Biochemist: The target is the peptidoglycan-binding protein LysM from Flavobacteriales: MIKKWTYFLGLALFIATVSSGFKAKEEKQFGRIEGFHLAEDEITNYSVPTIDETAKVINFNFPFTGKSYIGFKQAIGIKESQGLYKLVNRYGYMGKYQFGKSTLRALGIYNTANFLNNPGLQERAFKALLCKNKWELKREIDKFDGKIIKGVKITESGLLAAAHLAGANSVKSFLRTNGSKGYKDGFGTSLKSYIRKFGGYDTSAIIAHPEPKVRLN

The starting design is a 71-residue minibinder: MSDEDKLEALVQITGVFTTAAEFVQLSLRQIEGDGNFSEENRQELIREYFEDAVQQSRAIVREMKERSEKQ

Predicted complex (target, then binder):
Amino acid sequence: MIKKWTYFLGLALFIATVSSGFKAKEEKQFGRIEGFHLAEDEITNYSVPTIDETAKVINFNFPFTGKSYIGFKQAIGIKESQGLYKLVNRYGYMGKYQFGKSTLRALGIYNTANFLNNPGLQERAFKALLCKNKWELKREIDKFDGKIIKGVKITESGLLAAAHLAGANSVKSFLRTNGSKGYKDGFGTSLKSYIRKFGGYDTSAIIAHPEPKVRLN
Amino acid sequence: MSDEDKLEALVQITGVFTTAAEFVQLSLRQIEGDGNFSEENRQELIREYFEDAVQQSRAIVREMKERSEKQ
């Protein structure tokens, strides 16, 4: 059985080959991805593409370098925990994405010790929560996408990030009140900040689902 | 699809997998020193990033095909 490392390595080689071909076939305004180059002895001895120093990258970065779904989940993970899978804060929120116990139970995850020791499960749980929140916010996303409320542009990814912070019902209340009630007793400011900071990501790969299933392995 | 659409899709897909590769390697390095994570945990983490990259790439292609068919 071919391991997933083999697939990942094969795709990394494909990406490196395509990047070179793009550079050879395109005008200089088609830059290459830069800045994914870390110290080779730390990260990349096997699978990271060789990264050329590049001229200015033009508009082909969206959602290419940071506004992709992969970028979205990493940005949330950094904000919530600095990417730490074993973090438990003083309020009992757990893991890279700082899940509450009730949220985990709603996803069918009851063994929190296993959850903290299973990074793959945490990634699946985050995706599942996004699918559930996208379903719960479907009407609001359709109605408010592109609008400006209290100086913040509303986007799908911004609303999904805000729902991760405060729950879908808080997001609905913020939108219903045009931000005026905003839960200014602490949530309103944080809610706007999340909508702004995490807006504009391409979360179209997240499929809305009312009861997403999470494989526990 | 036009040649421009194909190039745009290819650039976007390349970015998705490059981003996934970078972030999974950072996550693997972060957990490597912990000693509490099994090889199976590491393989599952790699799988999750790869599956996300594939899922997002399929969405990119689907959107480009739909755009091309409307034109």

How does it sit?

Structural biologist: Every structure and binding effect here is a computed estimate, presumably reasonable but not measured. The binder lays two helices against the target. On the second, Leu45 and Tyr49 lie against the surface, while Glu44, Glu48 and Asp52 pair with target lysines and arginines. The first helix and connecting loop reach target Ile70 and the Gly83 to Lys86 loop.

Biochemist: Binder Ile31 rests on target Tyr85, and binder Phe50 has no steady partner. Any binding penalty from I31L/F50M?

Structural biologist: None predicted, and no bonus either. Leu31 keeps target Tyr85 and adds Pro119, but binder Phe37 loses contacts, perhaps offsetting that. The start remains our working design.

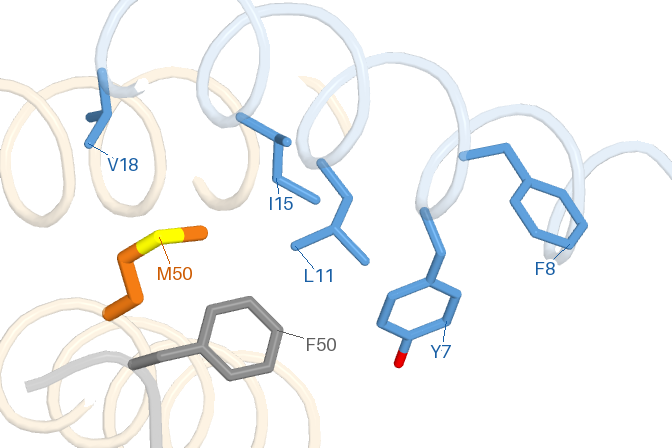
F50M near target Leu11 and Ile15, with the old side chain gray, the new one orange and target residues blue. In every panel, a dashed line is a polar contact in that particular model; a bond that most other predictions lack is treated as absent in the text.

Biochemist: Binder Glu63 hydrogen-bonds to target Ser204, close to Asp202. Is binding weaker or stronger with E63R?

Structural biologist: Stronger, by prediction. Arg63 forms a salt bridge with target Asp202, so repulsion probably becomes attraction. This mutant becomes the working design.

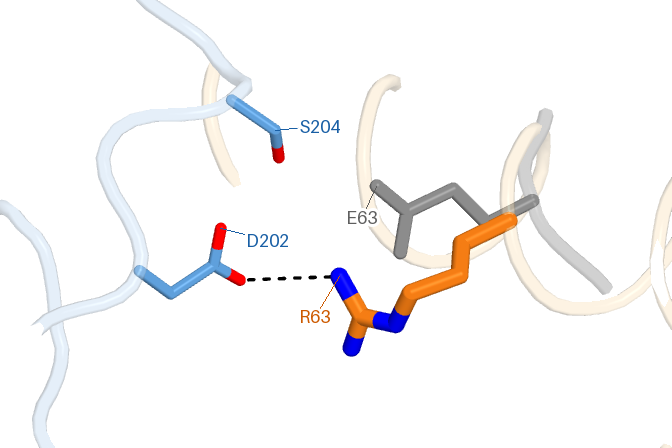
E63R beside target Asp202 and Ser204, with the old binder laid onto the new pose.

Biochemist: Binder Asp52 lies against target Tyr69 and Ile70 and bridges to Lys73 and Lys127. Does the D52N mutant bind more tightly than the working design?

Structural biologist: No, it is predicted to bind far less tightly, and it cannot be placed reliably. Asparagine is similar in size but neutral, which suggests the charge matters.

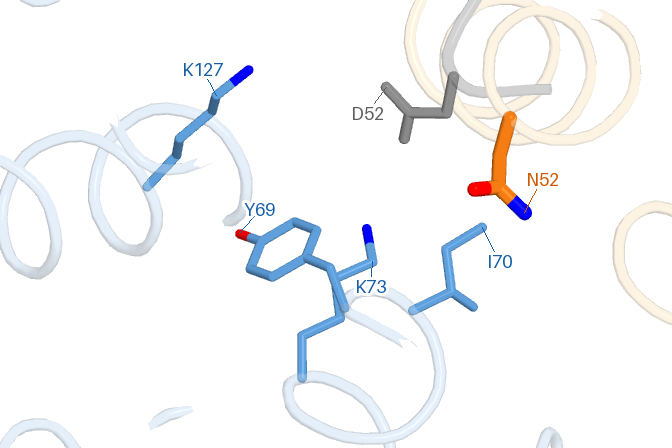
D52N among target Tyr69, Ile70, Lys73 and Lys127.

Biochemist: R29K/D52T replaces that aspartate along with binder Arg29, which has no lasting target contact. Any penalty?

Structural biologist: Yes, a large predicted one. Thr52 still touches target Tyr69 and Ile70 but loses the salt bridges, and Lys29 stays unengaged. The changes come together, though D52N also points to the missing charge.

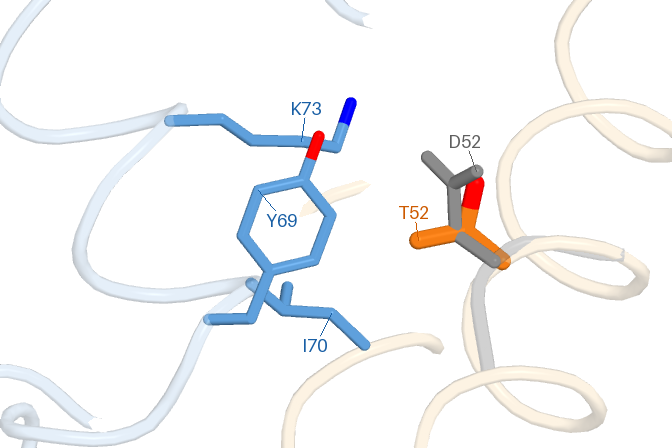
D52T near target Tyr69, Ile70 and Lys73, with the old binder laid onto the new pose.

Biochemist: Binder Arg63 pairs with target Asp202. Weaker or stronger with R63K?

Structural biologist: Neither, as modelled. Lysine keeps the salt bridge, so either positive side chain seems to serve. Arg63 stays.

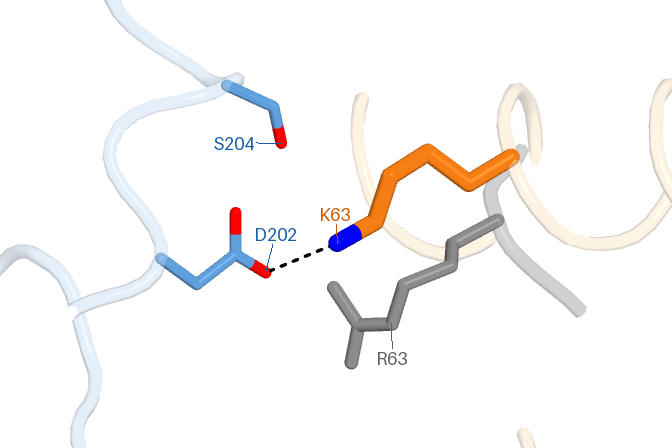
R63K beside target Asp202 and Ser204.

Biochemist: Binder Thr18 touches target Phe62. Does the T18Y mutant bind more tightly?

Structural biologist: No, about as tightly in the prediction. The ring reaches target Ile15 as well as Phe62, with no evident benefit, so Thr18 stays.

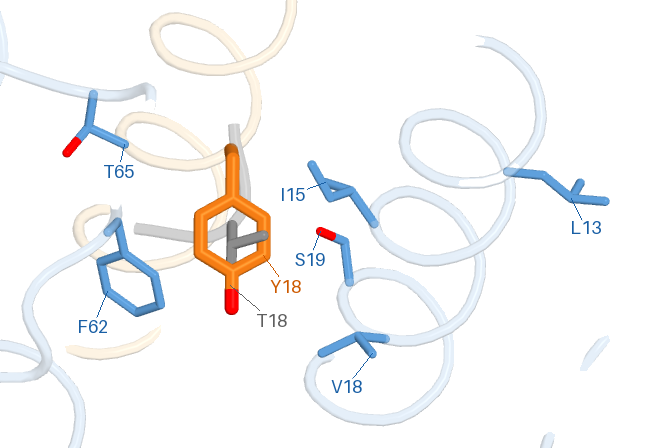
T18Y near target Ile15 and Phe62.

Biochemist: Binder Leu45 nestles against target Tyr85, Pro119 and Glu123. Any penalty from L45F?

Structural biologist: Yes, a heavy one is predicted. Phe45 loses target Glu123, while binder Ile31 leaves target Tyr85 and binder Phe37 leaves target Lys86 and Asn117. The bulkier ring probably pushes its neighbours off the surface.

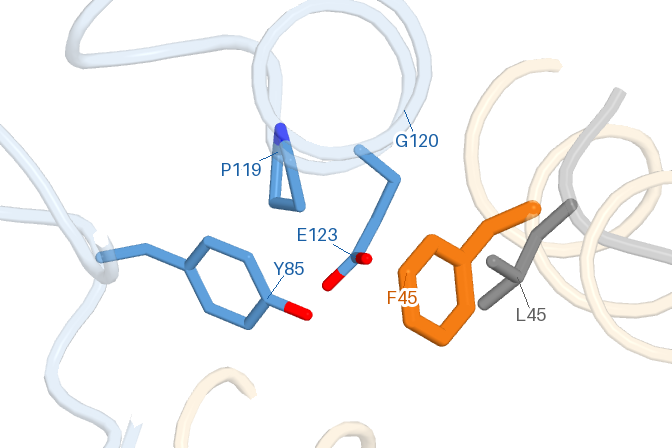
L45F among target Tyr85, Pro119, Gly120 and Glu123.

Biochemist: And with L45Y at the same spot, weaker or stronger?

Structural biologist: Far weaker, by prediction, with no dependable placement. Both aromatic replacements fare badly, suggesting a space that fits leucine but not a rigid ring.

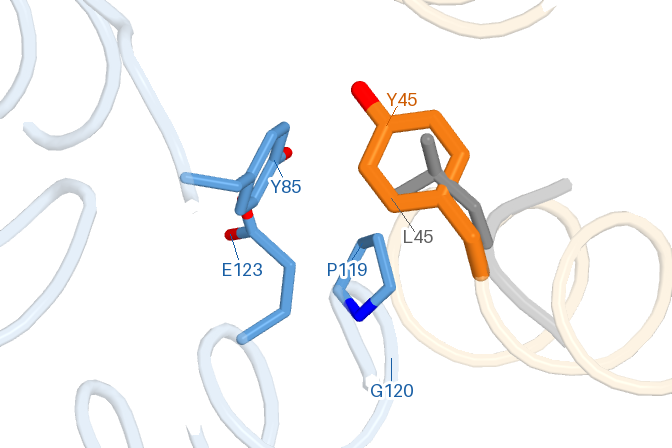
L45Y laid onto the earlier design's pose, near target Tyr85, Pro119 and Glu123.

Biochemist: Binder Glu22 leans on target Phe36. Does E22R tighten binding?

Structural biologist: No, computed binding is about the same. Arg22 only grazes target Thr17, and the first helix picks up contacts elsewhere without a net gain. Glu22 stays.

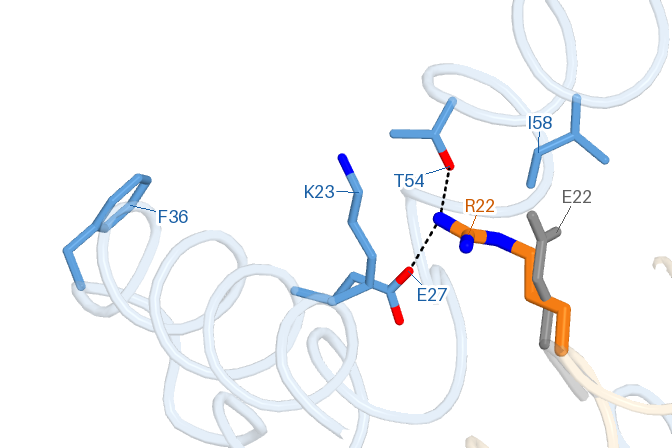
E22R with target Lys23, Glu27 and Phe36.

Biochemist: Binder Ala20 just brushes target Ile70. Any penalty from A20P?

Structural biologist: Yes, a large one is expected, and no convincing pose emerges. Proline lacks the backbone hydrogen that a helix needs, so it probably distorts the first helix.

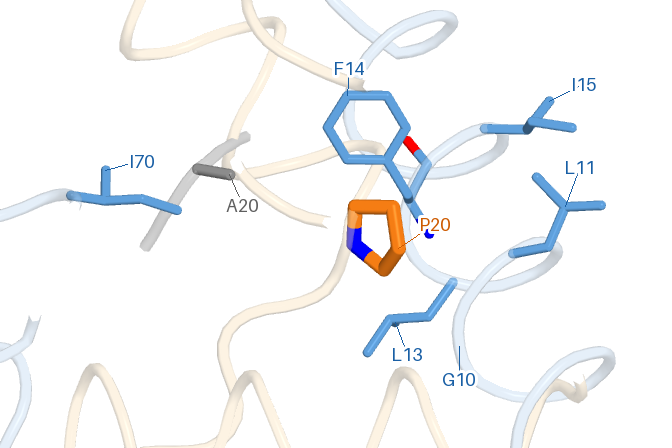
A20P laid onto the earlier design's pose, near target Phe14, Ile15 and Ile70.

Biochemist: Binder Glu22 meets target Phe36, and binder Gln25 skims target Ser20. Weaker or stronger with E22V/Q25E?

Structural biologist: Neither, in the prediction. Val22 has no steady partner and Glu25 only skims target Gly21. Both positions look peripheral, and neither change is kept.

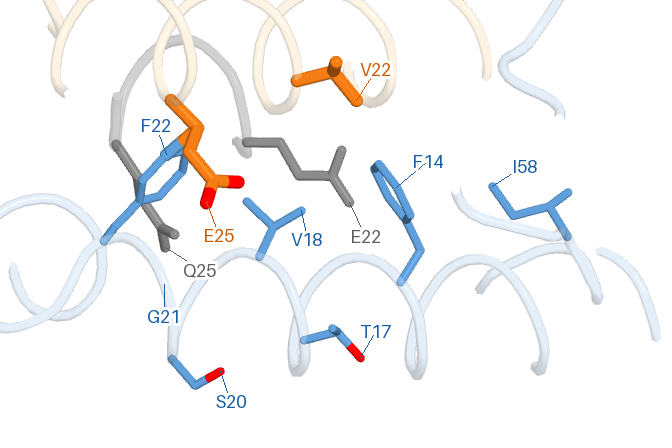
E22V/Q25E near target Thr17, Ser20 and Gly21.

Biochemist: Binder Val24 has no stable contact, while Glu48 lies on target Gly120, Glu123 and Arg124 and bridges to Arg124 and Arg215. Does the V24L/E48Q mutant bind more tightly?

Structural biologist: No, less tightly, as modelled. Gln48 still touches target Glu123 and Arg124 but forms no salt bridges, and Leu24 finds no partner. Lost charge is the likelier cause, though no mutant separates the changes.

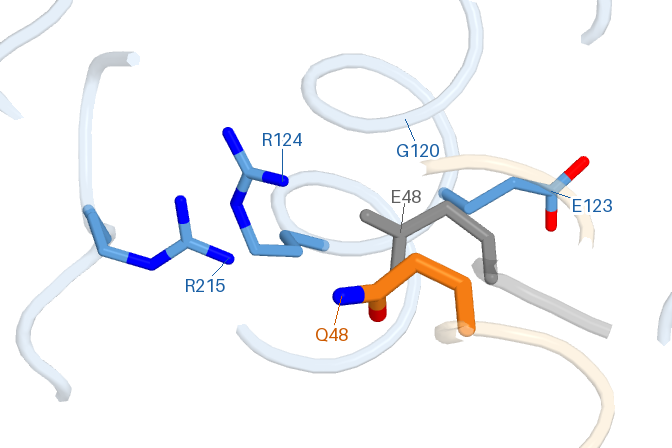
E48Q among target Gly120, Glu123, Arg124 and Arg215.

Biochemist: Binder Leu10 sits against target Trp5. Any penalty from L10I?

Structural biologist: None predicted, nor any bonus. Ile10 keeps target Trp5 and adds Thr6. These similar hydrophobic side chains seem interchangeable here, and Leu10 stays.

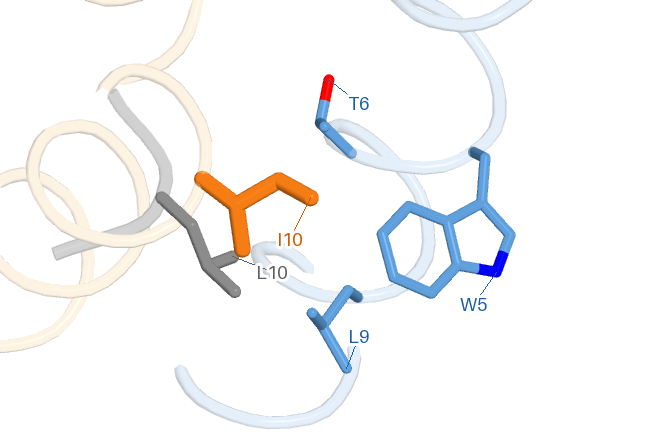
L10I beside target Trp5, Thr6 and Leu9.

Biochemist: Binder Gln30 lightly touches target Gln82, Gly83 and Leu84. Weaker or stronger with Q30M?

Structural biologist: Neither, by prediction. Methionine settles against target Leu84, a reasonable hydrophobic match that apparently adds little. Gln30 stays.

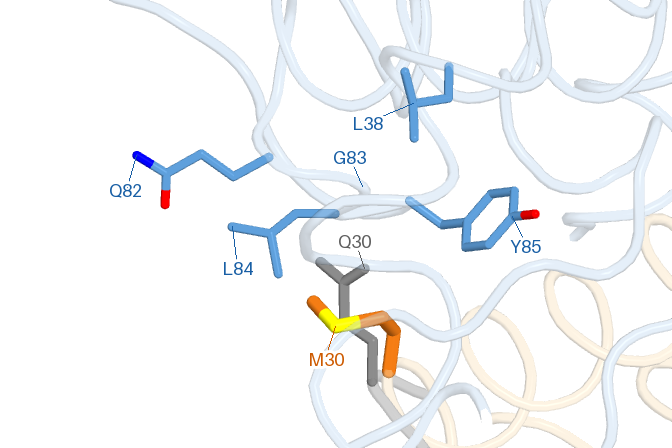
Q30M near target Gln82, Gly83 and Leu84.

Biochemist: Binder Thr19 rests on target Ile70, and binder Asp34 forms a salt bridge with target Lys86. Does the T19E/D34E mutant bind more tightly?

Structural biologist: Yes, it is predicted to bind more tightly. Glu19 hydrogen-bonds to target Ser68 and the Gly66 backbone. Glu34 trades the salt bridge for hydrogen bonds to the backbone of target Tyr85 and Lys86, and lies against Leu84 and Tyr85. The longer side chains probably reach these loops better, but neither can take the credit alone. Both join the working design.

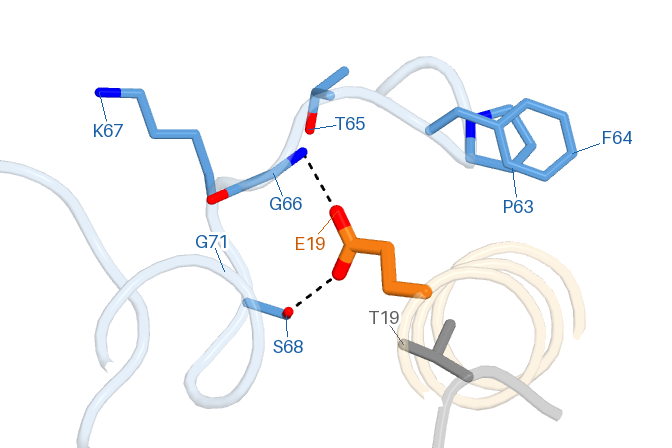
T19E beside target Gly66, Lys67 and Ser68.

Biochemist: Binder Phe23 covers target Ile70 and Gln74. Any penalty from F23S?

Structural biologist: None is computed, and no bonus. Ser23 keeps target Gln74 but loses Ile70, and the contacts don't explain why that costs so little. Phe23 stays.

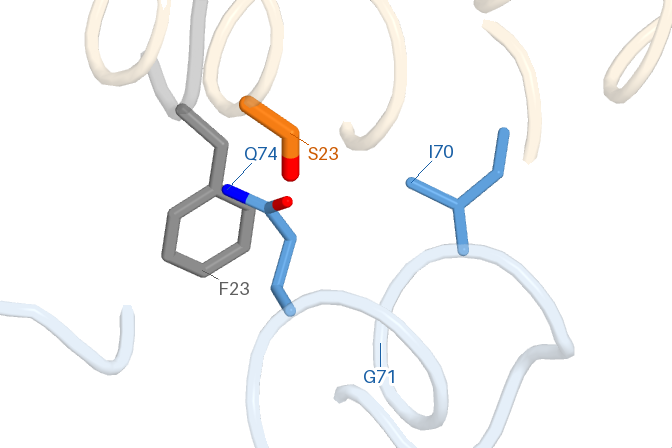
F23S near target Ile70, Gly71 and Gln74.

Biochemist: Neither Arg29 nor Phe50 of the binder holds a steady contact. Weaker or stronger with R29K/F50L?

Structural biologist: Neither, as predicted. Leu50 meets target Phe14, seemingly to little effect, and Lys29 remains free. The changes are not kept.

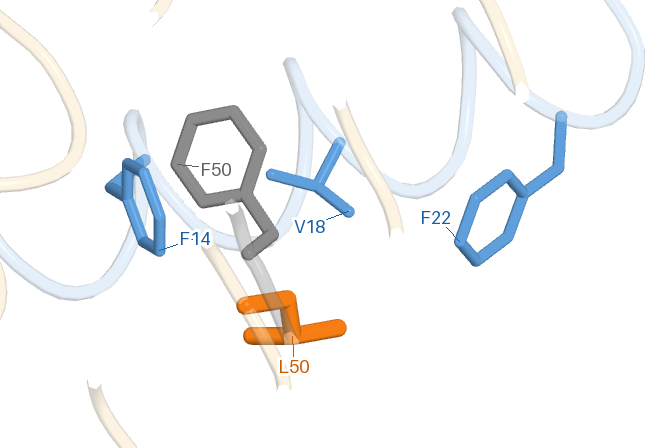
F50L near target Phe14, Val18 and Phe22.

Biochemist: Which design comes out best overall?

Structural biologist: The one carrying T19E/D34E/E63R. It has a confidently modelled interface and is predicted to bind far better than the start: MSDEDKLEALVQITGVFTEAAEFVQLSLRQIEGEGNFSEENRQELIREYFEDAVQQSRAIVRRMKERSEKQ

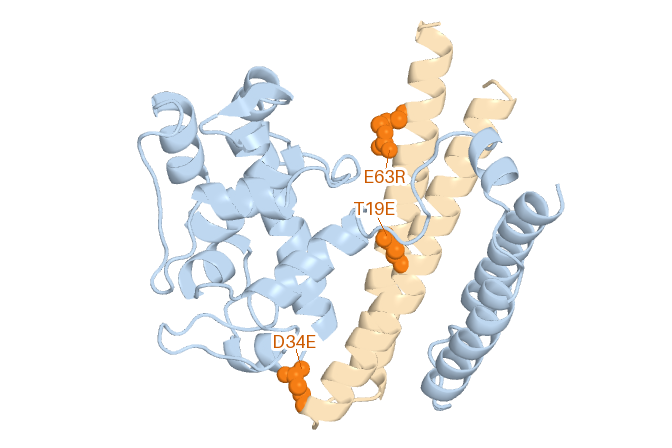
The whole final complex, with the target pale blue, the binder pale orange and the side chains changed by T19E/D34E/E63R as orange spheres.

Biochemist: So what does this target want from a binder?

Structural biologist: The predictions favor matched charges along the second helix: an acid at binder position 52 for target Lys73 and Lys127, probably another at 48 for target Arg124 and Arg215, and arginine or lysine at 63 for target Asp202. They favor leucine at 45, against target Tyr85 and Pro119, and glutamates at 19 and 34, taken together, to hydrogen-bond with the target's loops.

Much of the first helix tolerates substitution, though extra hydrophobic contact there brings no clear predicted gain. The things to avoid are neutralizing binder Asp52 and probably Glu48, an acid at 63, an aromatic ring at 45, and proline within the helix at 20.